Substitutions in a minibinder against a RimI-like acetylase

The target is a ribosomal protein S18 acetylase RimI-like enzyme from Nocardiopsaceae.

Target sequence: MTTVRPARSDDARAMSEIFHAAAAVGWAHFLPGGELAAEPLRPEVYAAALRAPEVTVFAAEHGGRVVGFAVTRESQDGDADRGVAELHMLYVHPDAWGGGAARLLMAQALAHFRSGGYAEATLWTAVDNHRPRAFYERHGWVPDGTRRSKTRFGVTFTELRYRTAP

Starting binder sequence: SVDDEVDALLEELAARGGSDPDLFFRLSQALARASDGIEARARRLAARSERPDAILRIYREARDFEDGPGHFI

The two are predicted to dock like this:
């Protein structure tokens, strides 16, 4: 059974490992896989995120192990009013894909945004991130027409902003 | 501005040797919101800095850090 809870400080290493594994598989079709695989784990930076008062982090557990996490915050986009939240990160370990962890983390993030009084929530994702985009659209997120450029590992790609009413 | 915040964080991290994880997290958050020209701006900052190699290294590490809107299910 997969359950979701607030993340704890001792989840930081699992978060770093989950991101590393998920990115290496999920971004290989538009980012260089060798450079993705060579990235060091950064548990200390995830620990810093867990200490930061402006983010709230949820962890998904299955079989006593953390298999996914979500990072939420208030939107920092230049056109955002105070009533706009952001789903900043959503990652599930590839061994747990299709097991419901992403759906449960999404539900927890949206409930968190509702209890916080946010009228809208946004997320940004790469145009080429096809499987997560299908997931977001199935769960009520709609592209809002806003785009931006990002560069990672020397590759420039386009991101779309998605929006929902939580 | 967000780009001014990036400049300030890069300079502070470079002065500290690049090892402060709280500042690094803030930098990665700011880079997620930075303008399209932020790489050129970071290179100009490095060119006028006392620590140009540190500025560029920290920029690349934070730019490539996964903290940003990469999402998977």
């Amino acid at each position: 059974m997969t359950t979701v809870r607030p993340a704890r400080s001792d989840d930081a290493r699992a978060m770093s490992e989950i991101f590393h594994a998920a990115a290496a598989v999920g971004w290989a079709h538009f980012l260089p896989g060798g450079e993705l695989a060579a990235e060091p784990l950064r548990p200390e930076v995830y620990a810093a995120a867990l200490r930061a008062p402006e983010v709230t982090v949820f962890a998904a557990e299955h079989g006593g192990r953390v298999v996914g996490f979500a990072v939420t915050r208030e939107s920092q986009d230049g056109d955002a009013d105070r009533g706009v939240a952001e789903l900043h990160m959503l990652y599930v370990h590839p061994d747990a894909w299709g097991g419901g962890a992403a759906r449960l983390l999404m539900a927890q993030a949206l409930a968190h945004f509702r209890s916080g009084g946010y009228a809208e929530a946004t997320l940004w994702t790469a145009v080429d991130n096809h499987r997560p985009r299908a997931f977001y659209e199935r769960h009520g997120w709609v592209p809002d027409g806003t785009r931006r450029s990002k560069t990672r590992f020397g590759v420039t790609f386009t991101e779309l902003r998605y929006r929902t009413a939580p | 501005s967000v780009d001014d915040e990036v400049d300030a964080l890069l300079e502070e991290l470079a002065a500290r040797g690049g090892s402060d994880p709280d500042l690094f997290f803030r930098l990665s958050q700011a880079l997620a919101r930075a303008s399209d020209g932020i790489e050129a701006r970071a290179r100009r900052l490095a060119a006028r800095s006392e620590r140009p190699d540190a500025i560029l290294r920290i920029y690349r590490e934070a730019r490539d850090f996964e903290d940003g809107p990469g999402h998977f299910i």

All structures and effects described here come from a structural model and are likely but unverified predictions.

1. Q: Binder F24, in helix 2, rests against the target's R42 and V45. What does F24M do? A: The mutant is expected to be a much weaker binder than the starting design, which remains the current lead. The model cannot place it reliably on the target. A flexible methionine may be a poor substitute for a flat, rigid ring.

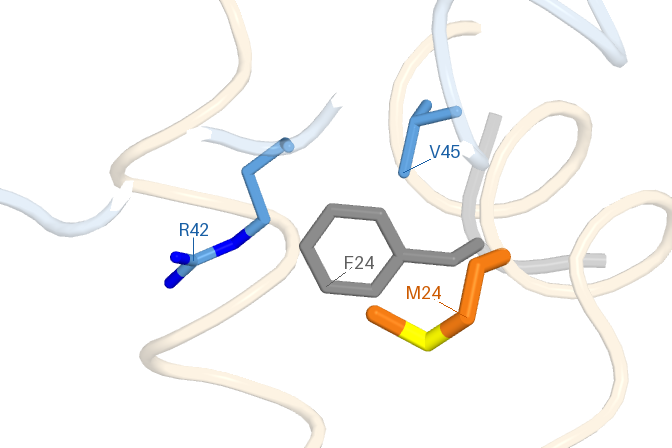
F24M beside target R42 and V45; in the close-ups, the old side chain is gray, the new one orange and target residues blue. Throughout, dashed lines are the polar contacts of just the one model drawn; the description keeps to bonds found in a majority of the models.

2. Q: Binder G68, in the terminal loop, only grazes target H88, M89, Y91 and R152. How does G68Q fare? A: It is predicted to boost binding and becomes the current lead. Glutamine lies against target F19 and W27 and hydrogen-bonds to R152, probably filling space that glycine leaves empty. Some contacts shift elsewhere, and binder E66 gains a salt bridge to target R73.

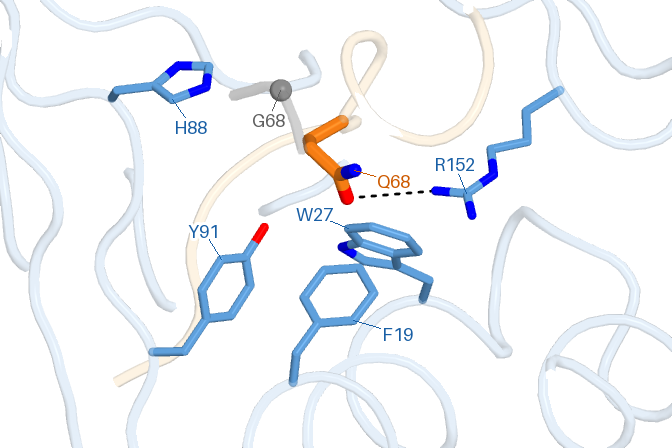
G68Q with target F19, W27, H88, Y91 and R152.

3. Q: Binder E66, in helix 4, now pairs with target R73. What follows from E66V? A: The substitution is expected to hurt and is dropped. Valine makes no lasting target contact, and binder F72 loses touch with target A22 and W27. The missing charge pair is the likely cost.

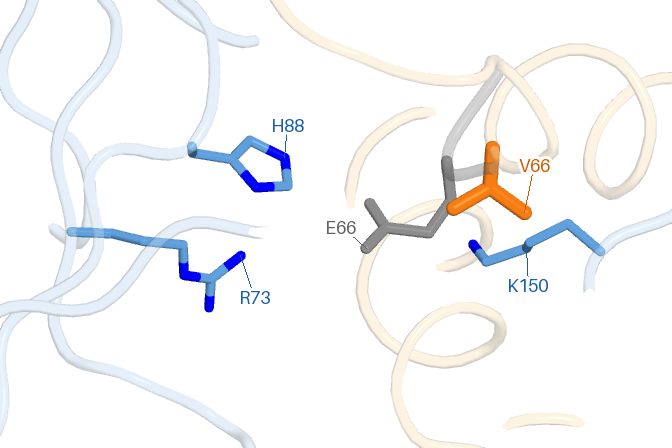
E66V with target R73, H88 and K150.

4. Q: In helix 2, binder R33 leans on target Q76 and hydrogen-bonds to it. How does R33Q compare? A: This mutant is computed to be unfavorable. Glutamine still touches Q76 but loses the hydrogen bond, perhaps for lack of arginine's reach. The current lead keeps R33.

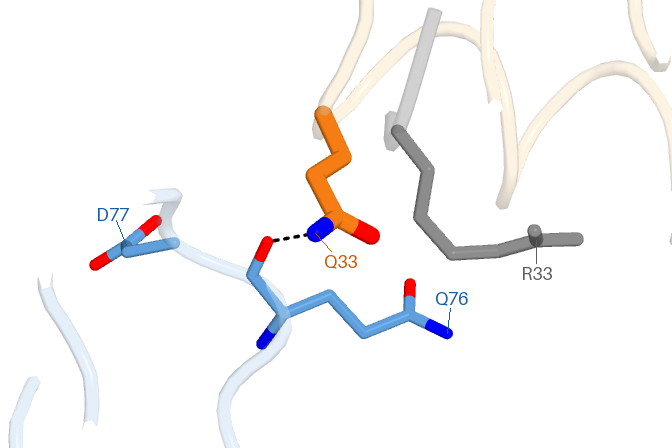
R33Q with target Q76 and D77.

5. Q: Binder A42, in helix 3, has no persistent contact with the target. What is the effect of A42V? A: It is predicted to be beneficial, and G68Q+A42V becomes the current lead. Valine also stays clear of the target, so contacts do not explain the gain. Better packing within the binder is one possibility.

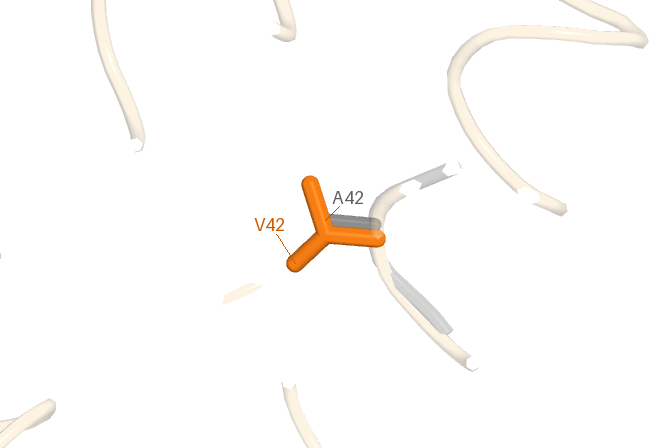
A42V, with no target residue near enough to draw.

6. Q: Binder Q68 sits against target F19 and W27. What happens with Q68E, similar in shape but negatively charged? A: Binding is predicted to diminish sharply, so Q68 stays. Glutamate leaves the aromatic residues for salt bridges with target K150 and R152, close to the negative E159. Binder E66 also loses target R73. The new charge pairs apparently cannot repay the lost contacts and the likely repulsion.

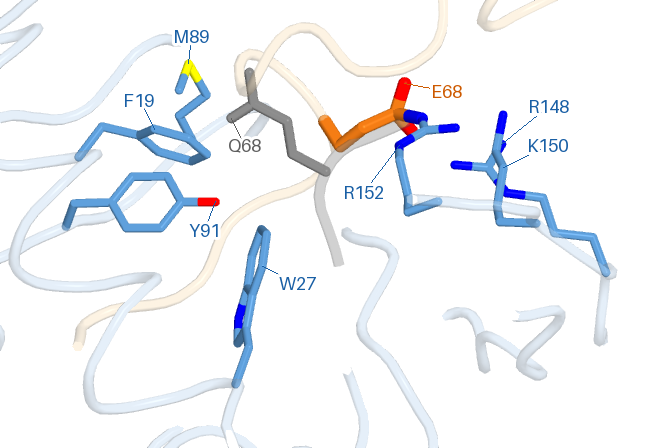
Q68E with target F19, W27, Y91, R148, K150 and R152.

7. Q: In the loop, binder P69 nestles against target W27, F30 and F157, and its backbone hydrogen-bonds to A126 and N129. What does P69L bring? A: The mutant is expected to be a weaker binder and is set aside. Leucine lies against target H88 and W124 instead, and binder Q68 loses target W27. Proline's ring probably holds the loop in a shape that suits the aromatic patch.

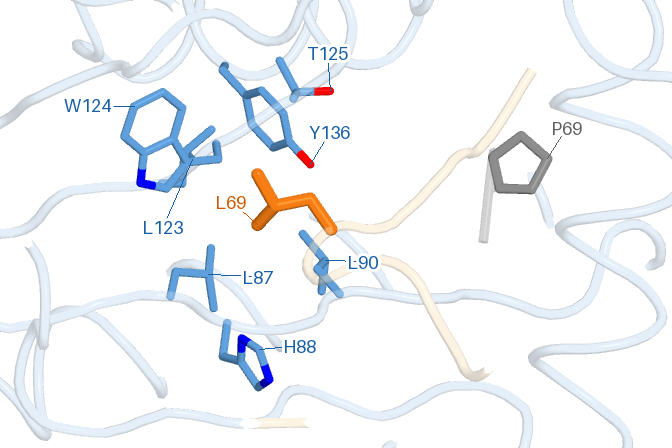
P69L with target residues including H88 and W124, the old binder laid onto the new pose.

8. Q: Binder D64, in helix 4, touches target R152 and bonds to it through a backbone hydrogen bond. How does D64E perform? A: It is predicted to be deleterious, and D64 is retained. Glutamate only brushes R152. The charge is unchanged, so the extra methylene group probably spoils the local fit.

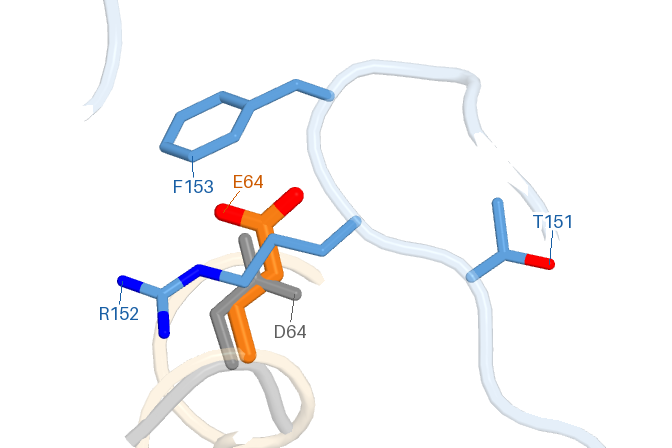
D64E with target T151, R152 and F153.

9. Q: Binder A32, in helix 2, lies against target Q76. What comes of A32I? A: The substitution is expected to hurt, leaving the current lead unchanged. Isoleucine makes only glancing contact with target R73, Q76 and H88, and binder E66 loses its salt bridge to R73. A branched, nonpolar side chain seems to fit poorly among these polar neighbors.

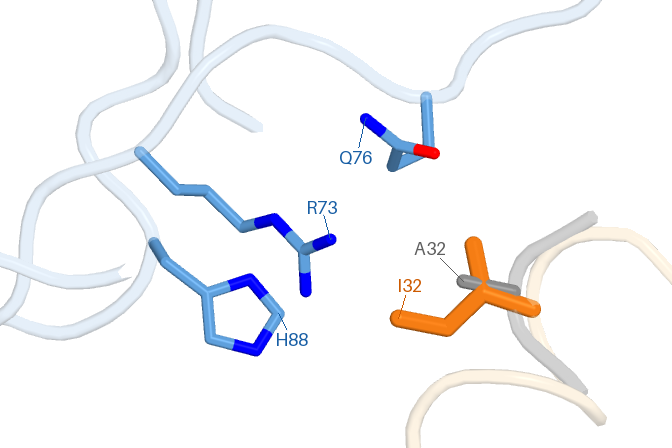
A32I with target R73, Q76 and H88.

10. Q: Binder Q68 still contacts target F19 and W27. What about the shorter, acidic side chain of Q68D? A: This mutant is computed to be strongly unfavorable and is discarded. Aspartate pairs with target R148 but sits near E159, and binder P69 loses its backbone bond to target A126. As with glutamate, leaving the aromatic contacts for a site beside a like charge appears costly.

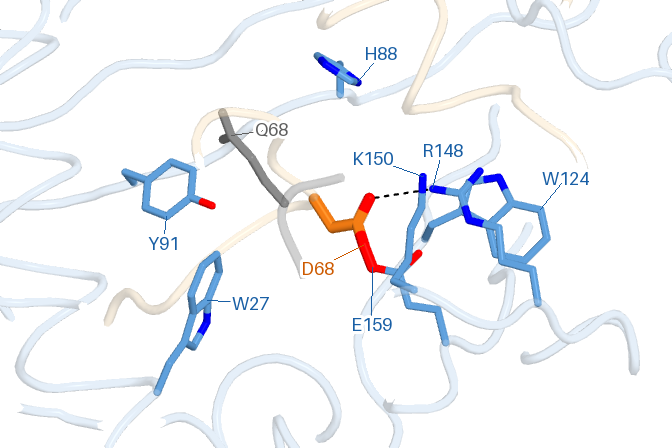
Q68D with target residues including W27, R148, K150 and E159.

11. Q: Near the end of the loop, binder F72 touches target W97 and P132 in the current lead. What does F72V change? A: It is expected to be a much stronger binder, making G68Q+A42V+F72V the current lead. Valine tucks among target A22, G26, W27, Y91 and W97, with backbone-to-backbone hydrogen bonds to L90 and V92. The smaller side chain probably lets the loop settle against that target strand.

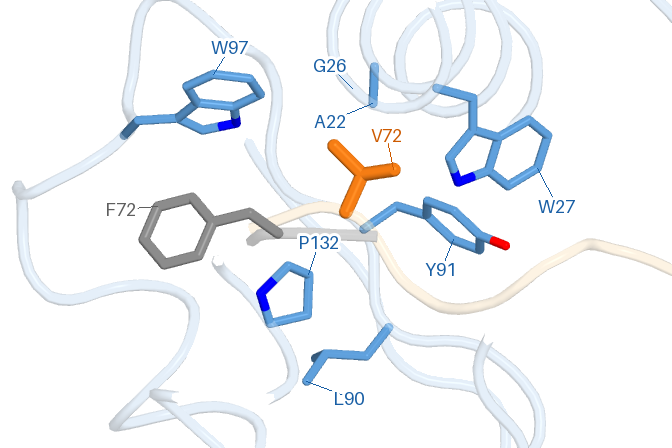
F72V with target A22, G26, W27, L90, Y91, W97 and P132.

12. Q: Binder E61, in helix 4, forms a salt bridge with target R42. Where does E61D leave the design? A: It is predicted to be highly deleterious, so E61 remains. Aspartate hardly meets R42, and binder G70 loses its backbone hydrogen bond to target W27. The shorter acid probably cannot span the gap to the arginine.

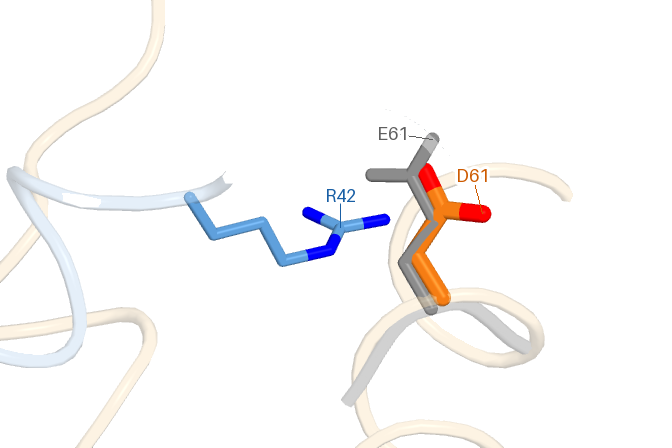
E61D with target R42.

13. Q: Binder V72 contacts target A22, G26, W27, Y91 and W97 and pairs its backbone with L90 and V92. How does V72W fare? A: The model predicts greatly diminished binding, and valine is kept. Tryptophan extends to target N129, R131 and P132 but gives up W27 and the bond to V92, while binder G70 loses its bond to target W27. Like phenylalanine, it seems too bulky for the loop to seat well.

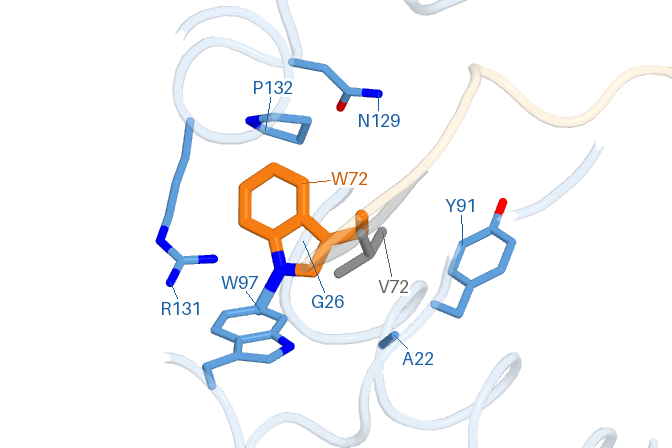
V72W with target A22, G26, Y91, W97, N129, R131 and P132.

14. Q: In helix 4, binder F65 covers target V45 and Y46. What results from F65L? A: The substitution is expected to hurt badly and is not carried forward. Leucine keeps V45 but loses Y46. Binder E61, D64 and G70 also lose their bonds to target R42, R152 and W27, respectively, suggesting that the ring helps position this whole stretch.

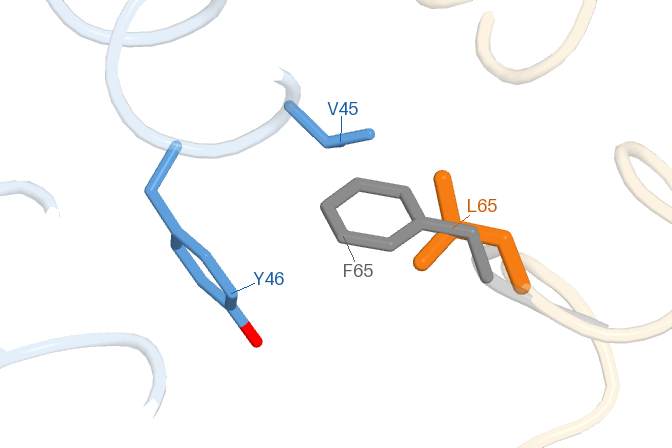
F65L with target V45 and Y46.

15. Q: What if Q68M puts an uncharged, nonpolar side chain where binder Q68 meets target F19 and W27? A: The mutant is expected to be a far weaker binder, and glutamine stays. Methionine lies against target K150 instead, and binder P69 loses its backbone bond to target A126. Charge alone therefore cannot explain this position: of the residues tried, only glutamine settles against F19 and W27, perhaps guided by its neutral amide.

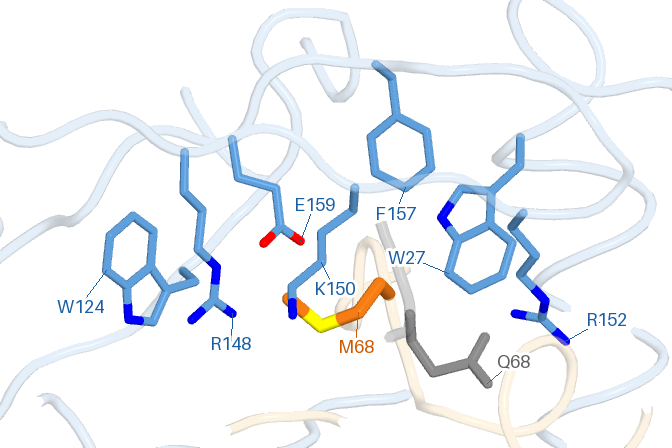
Q68M with target residues including W27, K150, R152 and F157.

16. Q: In the current lead, binder F24 rests on target V45. What does the larger ring of F24W do? A: It is computed to be very unfavorable and is dropped. As with methionine, no dependable bound arrangement emerges, so there are no contacts to explain the loss. The two results suggest a site sensitive to phenylalanine's size and shape.

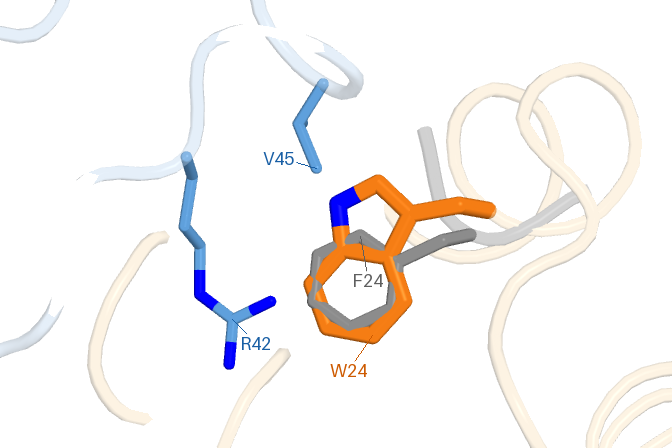
F24W with target R42 and V45, the variant laid onto the earlier design's pose.

17. Q: In the loop, binder D67 lies against target K150 and forms a salt bridge with it. How does D67F compare? A: Binding is predicted to diminish greatly, so D67 stays. Phenylalanine moves to target Y46, A49 and M89, with a backbone hydrogen bond to H88. Binder F25 loses target A48 and V55, and binder A32 loses target Q76. The new packing apparently cannot offset the lost salt bridge and the shifted pose.

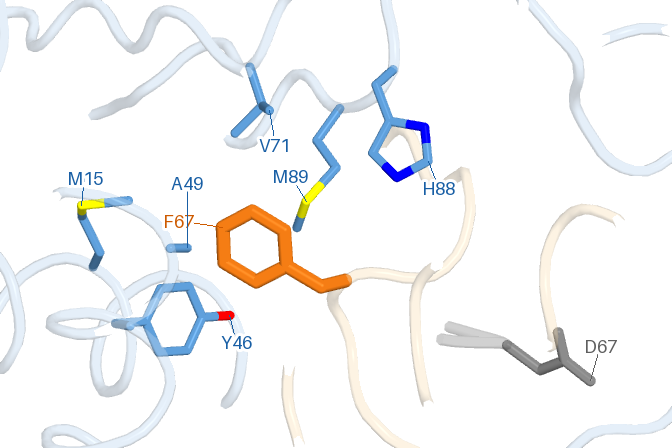
D67F with target residues including Y46, A49, H88 and M89, the old binder laid onto the new pose.

The best design overall is G68Q+A42V+F72V, expected to be a much stronger binder than the starting design.

Final binder sequence: SVDDEVDALLEELAARGGSDPDLFFRLSQALARASDGIEARVRRLAARSERPDAILRIYREARDFEDQPGHVI

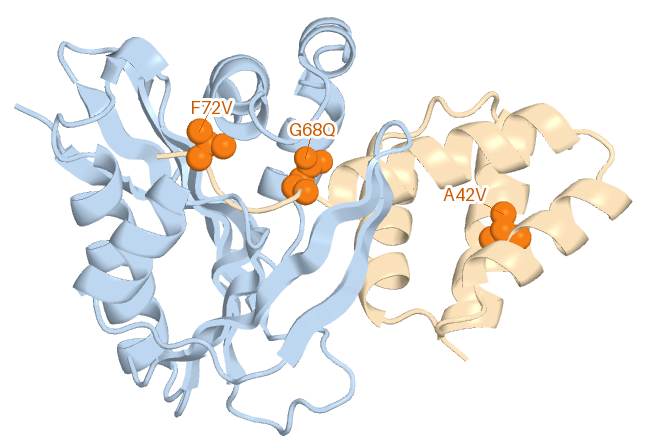
The final complex, with the target pale blue, the binder pale orange and side chains that differ from the start as orange spheres.

The predictions favor a closely fitted binder loop: a neutral amide at 68 against target F19 and W27, proline at 69 against W27, F30 and F157, and a compact valine at 72 that allows backbone pairing with L90 and V92. Binder G70, H71 and I73 also make contacts in the model, though no mutant tests them.

In the binder's helices, the predictions favor phenylalanine at 24 and 65 over target V45, alanine at 32 and arginine at 33 beside target Q76, and valine at 42 away from the interface. They also favor acids facing the target's basic residues: binder E61 with R42, D64 with R152, E66 with R73 and D67 with K150.

The changes they disfavor are large rings at binder position 72, acids or methionine at 68, added bulk at 32, nonpolar replacements at 66 and 67, and swaps between aspartate and glutamate at 61 and 64, where length appears to matter even when charge is preserved.